The target was a DUF4062 domain-containing protein from an unclassified Pseudomonas.

Target sequence: MDLYMSEQITHYKVFIASPGGLEVERNNFKNCLTAHNEADAIERSCYFQAIGWEVTLGGVGRPQERINQDLRKCDYFVLVLGSRWGSSTGKNGVSSGTHEEYLLAIDLLQDRTFPMKEIIIFFRGVEAALLSDPGPQLQKVLDFKRQIEEEKELLFETFDSPDSFNEKLKRHLANWTREGGLKDQVQHLM

Starting minibinder sequence: MSSSRLSPELQEELRRLRRLAQASGSPRARAAYRHLRFAAELGMGSEEEIIALIRRFIRRFRR

In silico complex, binder last:
């Protein structure tokens, strides 16, 4: 057993951020990571730990700096958004701390002293009835969705069902299993 | 974009970051541009915060 190199398992922390009302998506995220860990972690030598605000939040008024401490240790960041986000109505446009967490993840992504490797955004799809008469905010979503489809960039995903969310997340987990070591290795050789 | 047009200063900084990403061919710079543009367009953070992040990225990338 001492000679079996695959006993080494890489441990990645994946932070999930979402505004309120996306509990189904948060549960699907956790279940998807659990399924990978149970089925594939040993064979792939890669384990994914879910980190979220509810893991660090003990009660009312939990300090954002504690959430940020957990985030600074994460390797990946997943943001899940519903049909309405980024409202300009005061400070309540996004759920508590979500935009702060996203901007911090962007800052960490460019700082080589932190482990952050990639940020993925998932958009929940819009109901067909709303598509026939969209307002200004929905039009921004539709324009952005068209752009990410044209660019074929995997940093921004859309989904319209739990199955579609799970399928896309699994593809990212597989990519992260393969790519994580390469990013660190290239940075070392530079 | 409709009623939430970005300030000229923010637009200029986003253009600077886009040009850096194009000229360098760096996946890291391209990702930074796409996320910071998304944050700006959807109002995820103040314009001041986003401008500061863009400028910080450009300075650090050149190092």
């Amino acid at each position: 057993m001492d000679l079996y190199m695959s006993e080494q398992i890489t441990h990645y922390k994946v932070f999930i951020a979402s505004p309120g009302g996306l509990e189904v998506e948060r549960n699907n995220f956790k279940n998807c990571l659990t399924a990978h860990n149970e089925a594939d972690a040993i064979e792939r030598s890669c384990y994914f730990q879910a980190i979220g605000w509810e893991v660090t939040l003990g009660g009312v008024g939990r300090p954002q700096e504690r959430i940020n401490q957990d985030l600074r240790k994460c390797d990946y960041f997943v943001l899940v958004l519903g049909s309405r986000w980024g409202s300009s109505t005061g400070k309540n446009g996004v759920s508590s701390g979500t935009h702060e967490e996203y901007l911090l993840a962007i800052d960490l992504l460019q700082d080589r002293t932190f482990p952050m490797k990639e940020i993925i955004i998932f958009f929940r799809g819009v109901e067909a009835a709303l598509l026939s008469d969209p307002g200004p905010q929905l039009q921004k979503v539709l324009d952005f969705k068209r752009q990410i489809e044209e660019e074929k960039e995997l940093l921004f995903e859309t989904f319209d069902s739990p199955d579609s969310f799970n399928e896309k997340l699994k593809r990212h987990l597989a990519n992260w299993t393969r790519e994580g070591g390469l990013k660190d290795q290239v940075q070392h050789l530079m | 974009m409709s009623s939430s047009r970005l300030s000229p200063e923010l637009q200029e900084e986003l253009r600077r970051l886009r040009r850096l990403a194009q000229a360098s061919g760096s996946p890291r710079a391209r990702a930074a541009y796409r996320h910071l543009r998304f944050a700006a367009e959807l109002g995820m953070g103040s314009e001041e915060e986003i401008i500061a992040l863009i400028r910080r990225f450009i300075r650090r990338f050149r190092r």

All structures and binding effects described here were computed, and none was measured.

The first mutant combined R28M and R56E, and the short version was likely far worse binding. Binder Arg28 had sat near a like charge, target Arg112, and methionine instead packed against that residue and Gln110. On binder helix 3, however, Arg56 had formed a salt bridge with target Asp107, and glutamate found no lasting partner. The binder shifted, losing contacts at its Arg30 and His35. Facing one acid with another plausibly outweighed any relief at position 28.

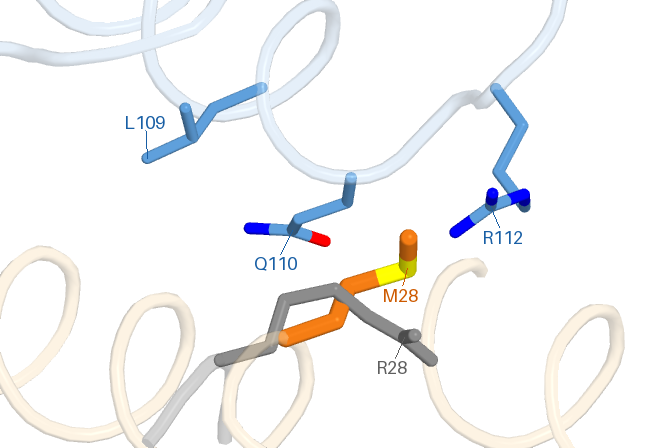
R28M is shown with the old side chain in gray, the new one in orange, and target Leu109, Gln110 and Arg112 in blue. Here and below, any dashes link polar atoms that lie close in one sampled model; the description keeps to bonds found in a majority of the models.

After M1L and A31E, predicted binding deteriorated sharply relative to the parent sequence, still the starting design. Binder residue 1 made no stable contact in either form. Ala31 on helix 2 had made none either, and glutamate only grazed target Leu189. Yet the binder moved, and its His35 lost its packing against target Tyr102 and Ile121. The contacts at the substituted positions did not explain this.

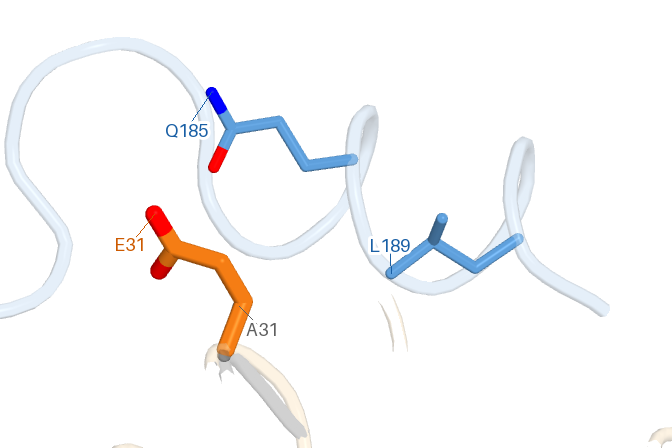
A31E is shown with target Gln185 and Leu189, the old binder superimposed on the new pose.

Carrying F38M and G43E, the binder was predicted to attach much less firmly. Its Phe38, on helix 2, had nestled among target Leu81, Tyr102, Ile121, Phe123 and Phe144, while its loop residue Gly43 had no regular partner. The mutant could not be placed reliably. A flexible methionine may have filled that hydrophobic patch less well than a ring, or the loop may have needed glycine's backbone freedom.

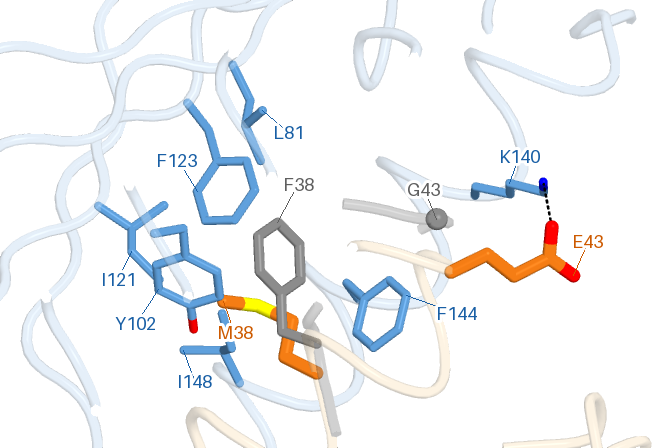
F38M and G43E are shown with target residues including Leu81, Tyr102, Ile121, Phe123 and Phe144.

For S2P with H35A, the prediction was, in short, far worse binding. Binder position 2 had no stable contact before or after. His35 on helix 2, by contrast, had hydrogen-bonded to target Tyr102 and packed against it, Ile106, Ile119 and Ile121. Alanine kept none of this, and the binder shifted, breaking the salt bridge from its Arg30 to target Glu153. Losing a ring that could both pack and hydrogen-bond seemed the likelier cause.

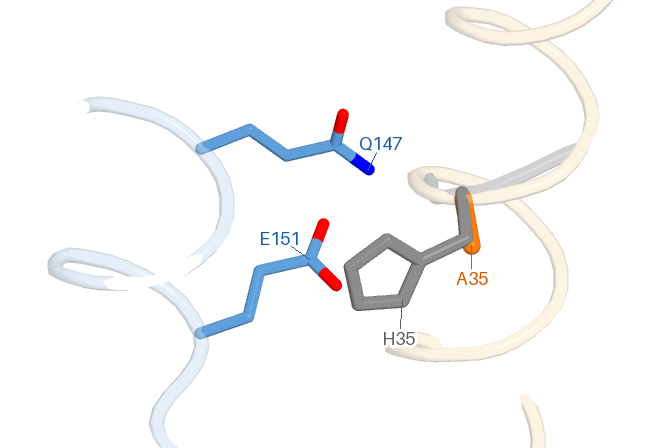
H35A is shown with target Gln147 and Glu151, the old binder superimposed on the new pose.

With R28Y and R56Y, modelled binding fell steeply. No trustworthy pose emerged, so the tyrosines' contacts were unknown. As in the first mutant, the binder shed the charge near target Arg112 but also the charge that paired with target Asp107. This again suggested that binder Arg56 mattered, although it was never changed alone.

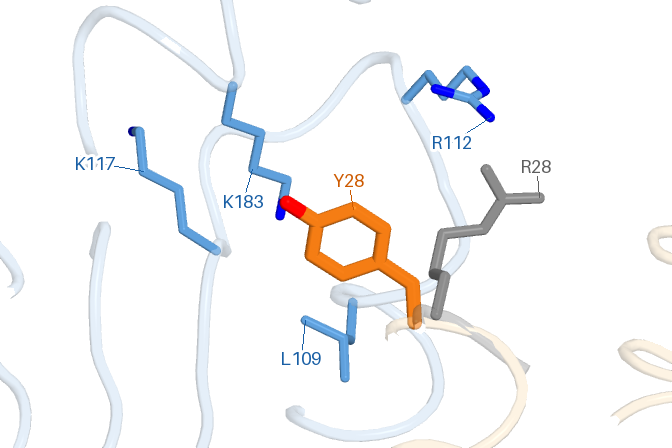
R28Y is shown with target Leu109, Arg112, Lys117 and Lys183, the mutant superimposed on the parent pose.

Carrying R28K and F57M, the binder was expected to attach more firmly. In a shifted pose, its Lys28 traded arginine's proximity to target Arg112 for packing against Leu109, Leu182 and Asp184 and a hydrogen bond to the Met116 backbone. On binder helix 3, Met57 kept phenylalanine's packing against target Gln110 and added a backbone hydrogen bond to it. Binder Met44 also reached target Trp85, while binder Glu49 left target Leu103. Either substitution could have helped the helices settle, and both passed into the new parent sequence.

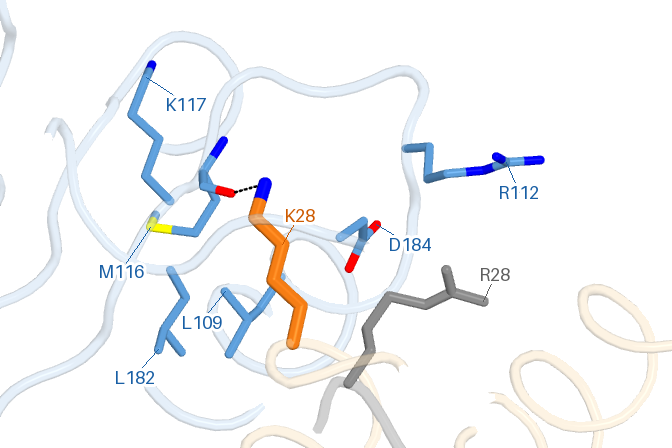
R28K is shown with target Leu109, Arg112, Met116, Lys117, Leu182 and Asp184.

The short version for A31L with R60K was likely no change in binding. Binder Leu31, like the alanine, only brushed the target around Leu109 and Leu154. On helix 3, binder Lys60 lost arginine's hydrogen bonds to target Gln110 and the Asp107 backbone but kept the salt bridges to Asp107 and Asp111. Positive charge may have been the main requirement there, though new packing by binder Met57 and Phe61 could have compensated. Neither substitution was kept.

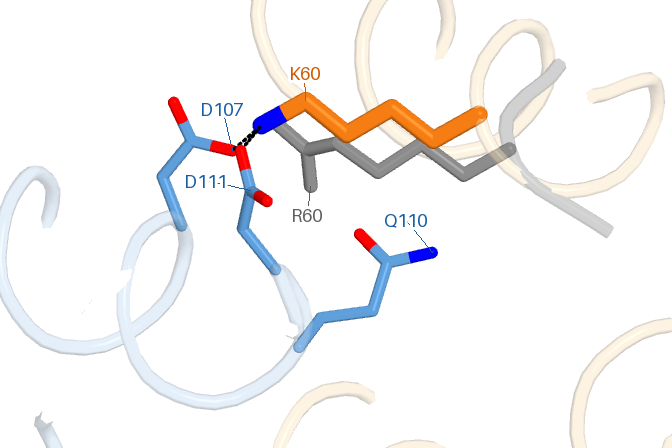
R60K is shown with target Asp107, Gln110 and Asp111.

After R34H and L42F, both on helix 2, predicted binding improved. Binder Leu42 had scarcely reached target Lys140, whereas phenylalanine lay against Trp85, Asp143, Phe144 and Gln147 and made a backbone hydrogen bond with Lys140. Binder His34 gave up arginine's salt bridges to target Glu151 and Glu153, packing against Glu153 and Leu154, and binder Glu41 gained a hydrogen bond to target Gln147. A larger ring meeting an underused aromatic surface was the most natural explanation, though the substitutions came as a pair. Both entered the parent sequence.

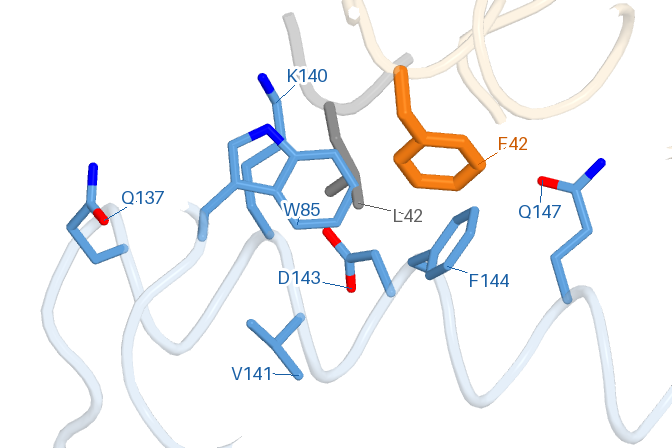
L42F is shown with target residues including Trp85, Lys140, Asp143, Phe144 and Gln147.

Carrying K28R and H34R, the binder was predicted to hold on about as firmly. Like the lysine, its Arg28 packed against target Leu109 and bonded to the Met116 backbone, and it also reached the backbone of Leu109 and Phe114. Binder Arg34 stayed against target Glu153, exchanging the Leu154 contact for a bond to the Glu153 backbone. The mutant was not kept, but it was instructive: it differed from the start only by L42F and F57M, so that pair appeared sufficient for the predicted gain so far.

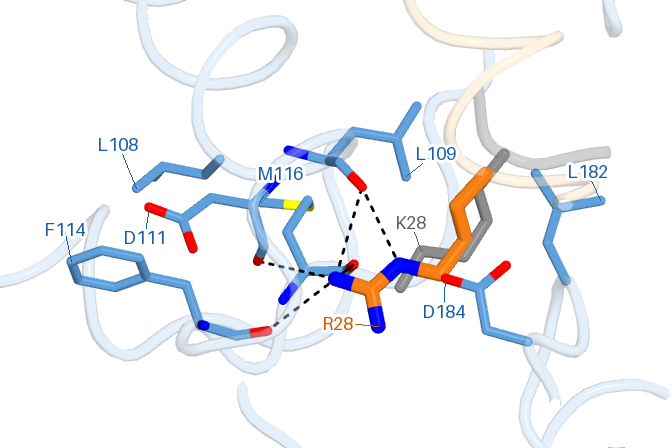
K28R is shown with target residues including Leu109, Phe114 and Met116.

For A29N with L36Y, the upshot was likely worse binding. Binder position 29 skimmed target Gln110 either way. Binder Leu36 had only grazed target Leu103 and Ile106, and tyrosine packed against Ile106 and bonded to the Asp107 backbone. Along the same helix, however, binder Lys28, Ala32 and His35 lost their contacts with target Met116, Leu109 and Ile121, respectively. The bulkier ring may have gained its contacts at its neighbours' expense.

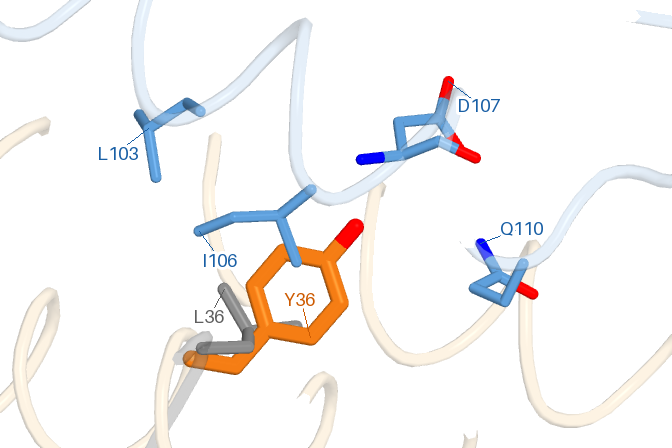
L36Y is shown with target Leu103, Ile106, Asp107 and Gln110.

Following F42Y and M57R, computed binding deteriorated greatly. Binder Tyr42 packed against the same residues as phenylalanine, but its backbone hydrogen bond switched from target Lys140 to Trp85. Binder Arg57, like methionine, packed against and bonded to target Gln110. Elsewhere, binder Ala32, His35 and Glu41 parted from target Leu109, Ile121 and Gln147, respectively. The added hydroxyl or charge may have disturbed the seating of helix 2, but these modest changes did not fully explain so large a drop.

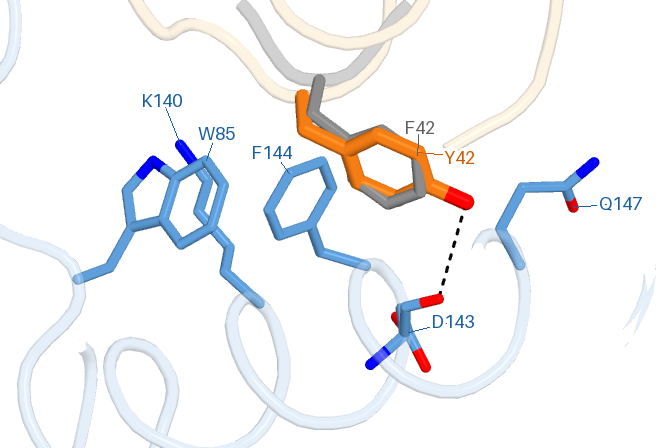
F42Y is shown with target Trp85, Lys140, Asp143, Phe144 and Gln147.

Bearing A32F and M44N, the binder was expected to attach far less firmly. Its Ala32 had rested against target Leu109 and Gln110, and its loop residue Met44 against target Trp85, His99 and Tyr102. The mutant's placement was too uncertain to read new contacts. Phenylalanine may have crowded a spot suited to a methyl group, and a short, polar asparagine was probably a poor stand-in for methionine among aromatic rings.

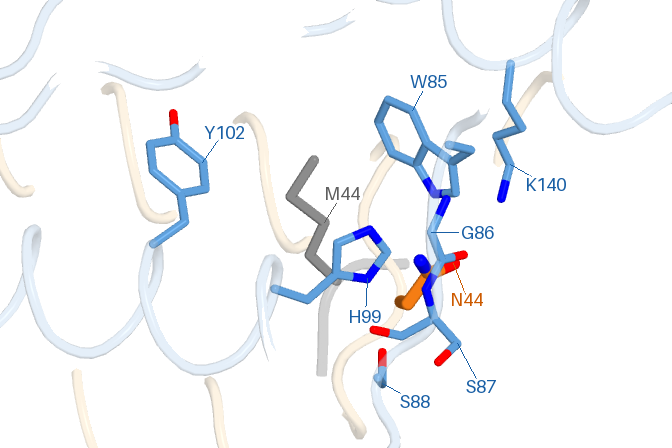
M44N is shown with target residues including Trp85, His99 and Tyr102, the mutant superimposed on the parent pose.

P27F with R37Q, in brief, likely left binding unchanged. Binder position 27 had no lasting contact as either residue. Binder Arg37 had formed a salt bridge with target Glu151, which glutamine only just reached. That bridge therefore looked dispensable, as ion pairs exposed to water often are. The parent sequence stayed as it was.

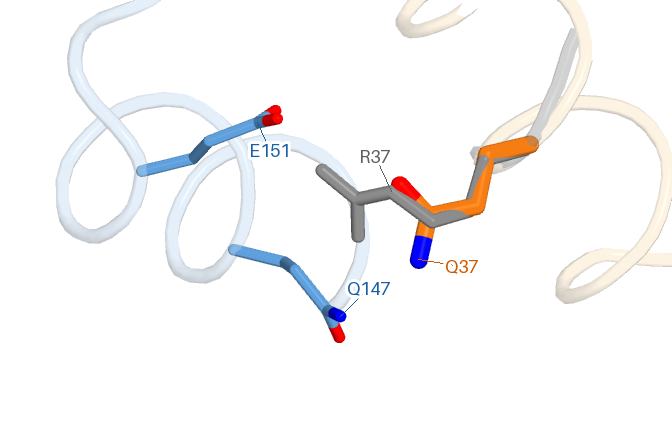
R37Q is shown with target Gln147 and Glu151.

After A32Y and R37D, predicted binding weakened. Binder Tyr32 met the same target residues as alanine, Leu109 and Gln110, while binder Arg60 lost its packing against Gln110. Binder Asp37 gave up the bridge to target Glu151 and found nothing in its place. Since glutamine had been tolerated there, the missing bridge alone seemed an insufficient reason. Repulsion between the acids, crowding at position 32, or both were more plausible.

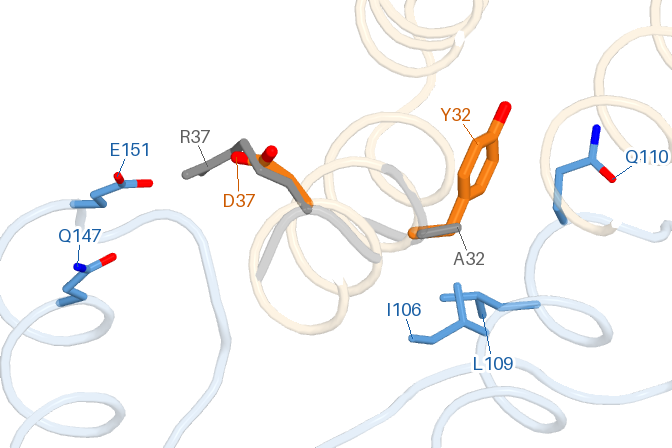
A32Y and R37D are shown with target Ile106, Leu109, Gln110, Gln147 and Glu151.

Carrying A31I and F42D, the binder was modelled as attaching much less firmly. No dependable pose was found. Binder Ala31 had made only glancing contact, and leucine had been tolerated there, so suspicion fell mainly on position 42. Aspartate removed the ring that had lain against target Trp85 and Phe144 and would have brought a negative charge close to target Asp143. Isoleucine, which is less comfortable in a helix, may also have contributed.

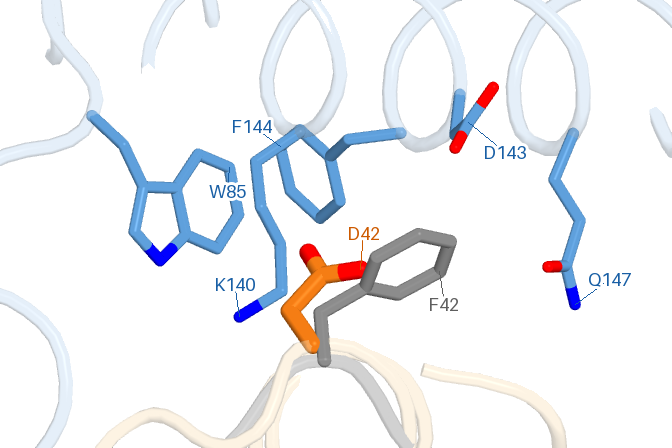
F42D is shown with target Trp85, Lys140, Asp143, Phe144 and Gln147, the mutant superimposed on the parent pose.

The short version for A32R with G45I was likely far worse binding. Binder Ala32 had fitted against target Leu109 and Gln110, and binder Gly45, in the loop, had made a backbone hydrogen bond with target Ser88. The mutant could not be positioned with confidence. Arginine may have been too large, in line with phenylalanine and tyrosine at that position, and isoleucine may have restricted the loop's conformation.

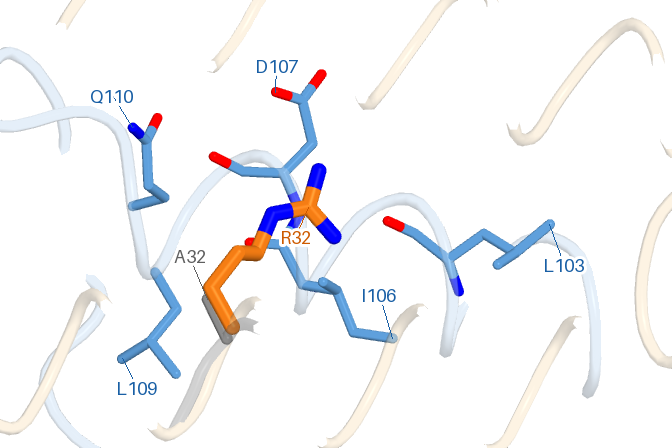
A32R is shown with target Leu103, Ile106, Asp107, Leu109 and Gln110, the mutant superimposed on the parent pose.

The best design overall carried R28K, R34H, L42F and F57M. It was predicted to bind far better than the start, and its interface was modelled with confidence.

Final sequence: MSSSRLSPELQEELRRLRRLAQASGSPKARAAYHHLRFAAEFGMGSEEEIIALIRRMIRRFRR

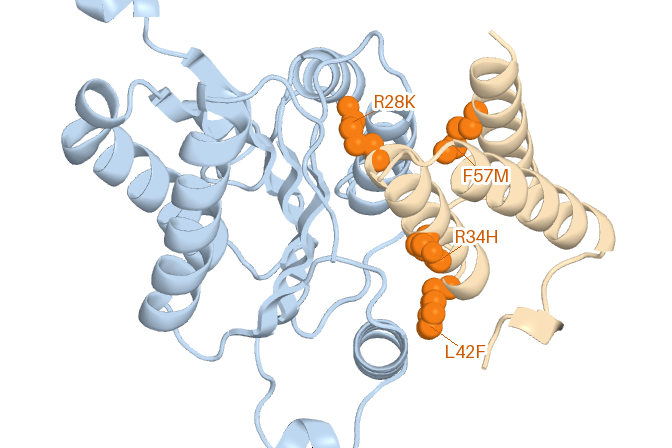
The whole final complex is shown with the target in pale blue, the binder in pale orange, and the side chains that differ from the start as orange spheres.

Against this target, the predictions favored rings along binder helix 2: His35 against target Tyr102, Ile106, Ile119 and Ile121, Phe38 against target Phe144, Ile148 and Leu154, and Phe42 against target Trp85 and Phe144. In the following loop they favored Met44 among the target's aromatic residues, with a glycine on either side. On helix 3 they favored Met57 against target Gln110 and positive side chains at 56 and 60 facing the acidic patch of target Asp107 and Asp111. There was latitude elsewhere on the binder, with lysine or arginine accepted at 28 and 60, histidine or arginine at 34, and arginine or glutamine at 37.

The predictions disfavored mutants that put bulk at binder position 32 or tyrosine at 36, stripped the rings from 35, 38 or 42, paired Tyr42 with Arg57, or replaced Arg56 or the loop's Gly43, Met44 or Gly45. Every mutant that introduced an acidic residue was also predicted to bind worse. Because substitutions were always made in pairs, each of these single-position preferences remained an inference.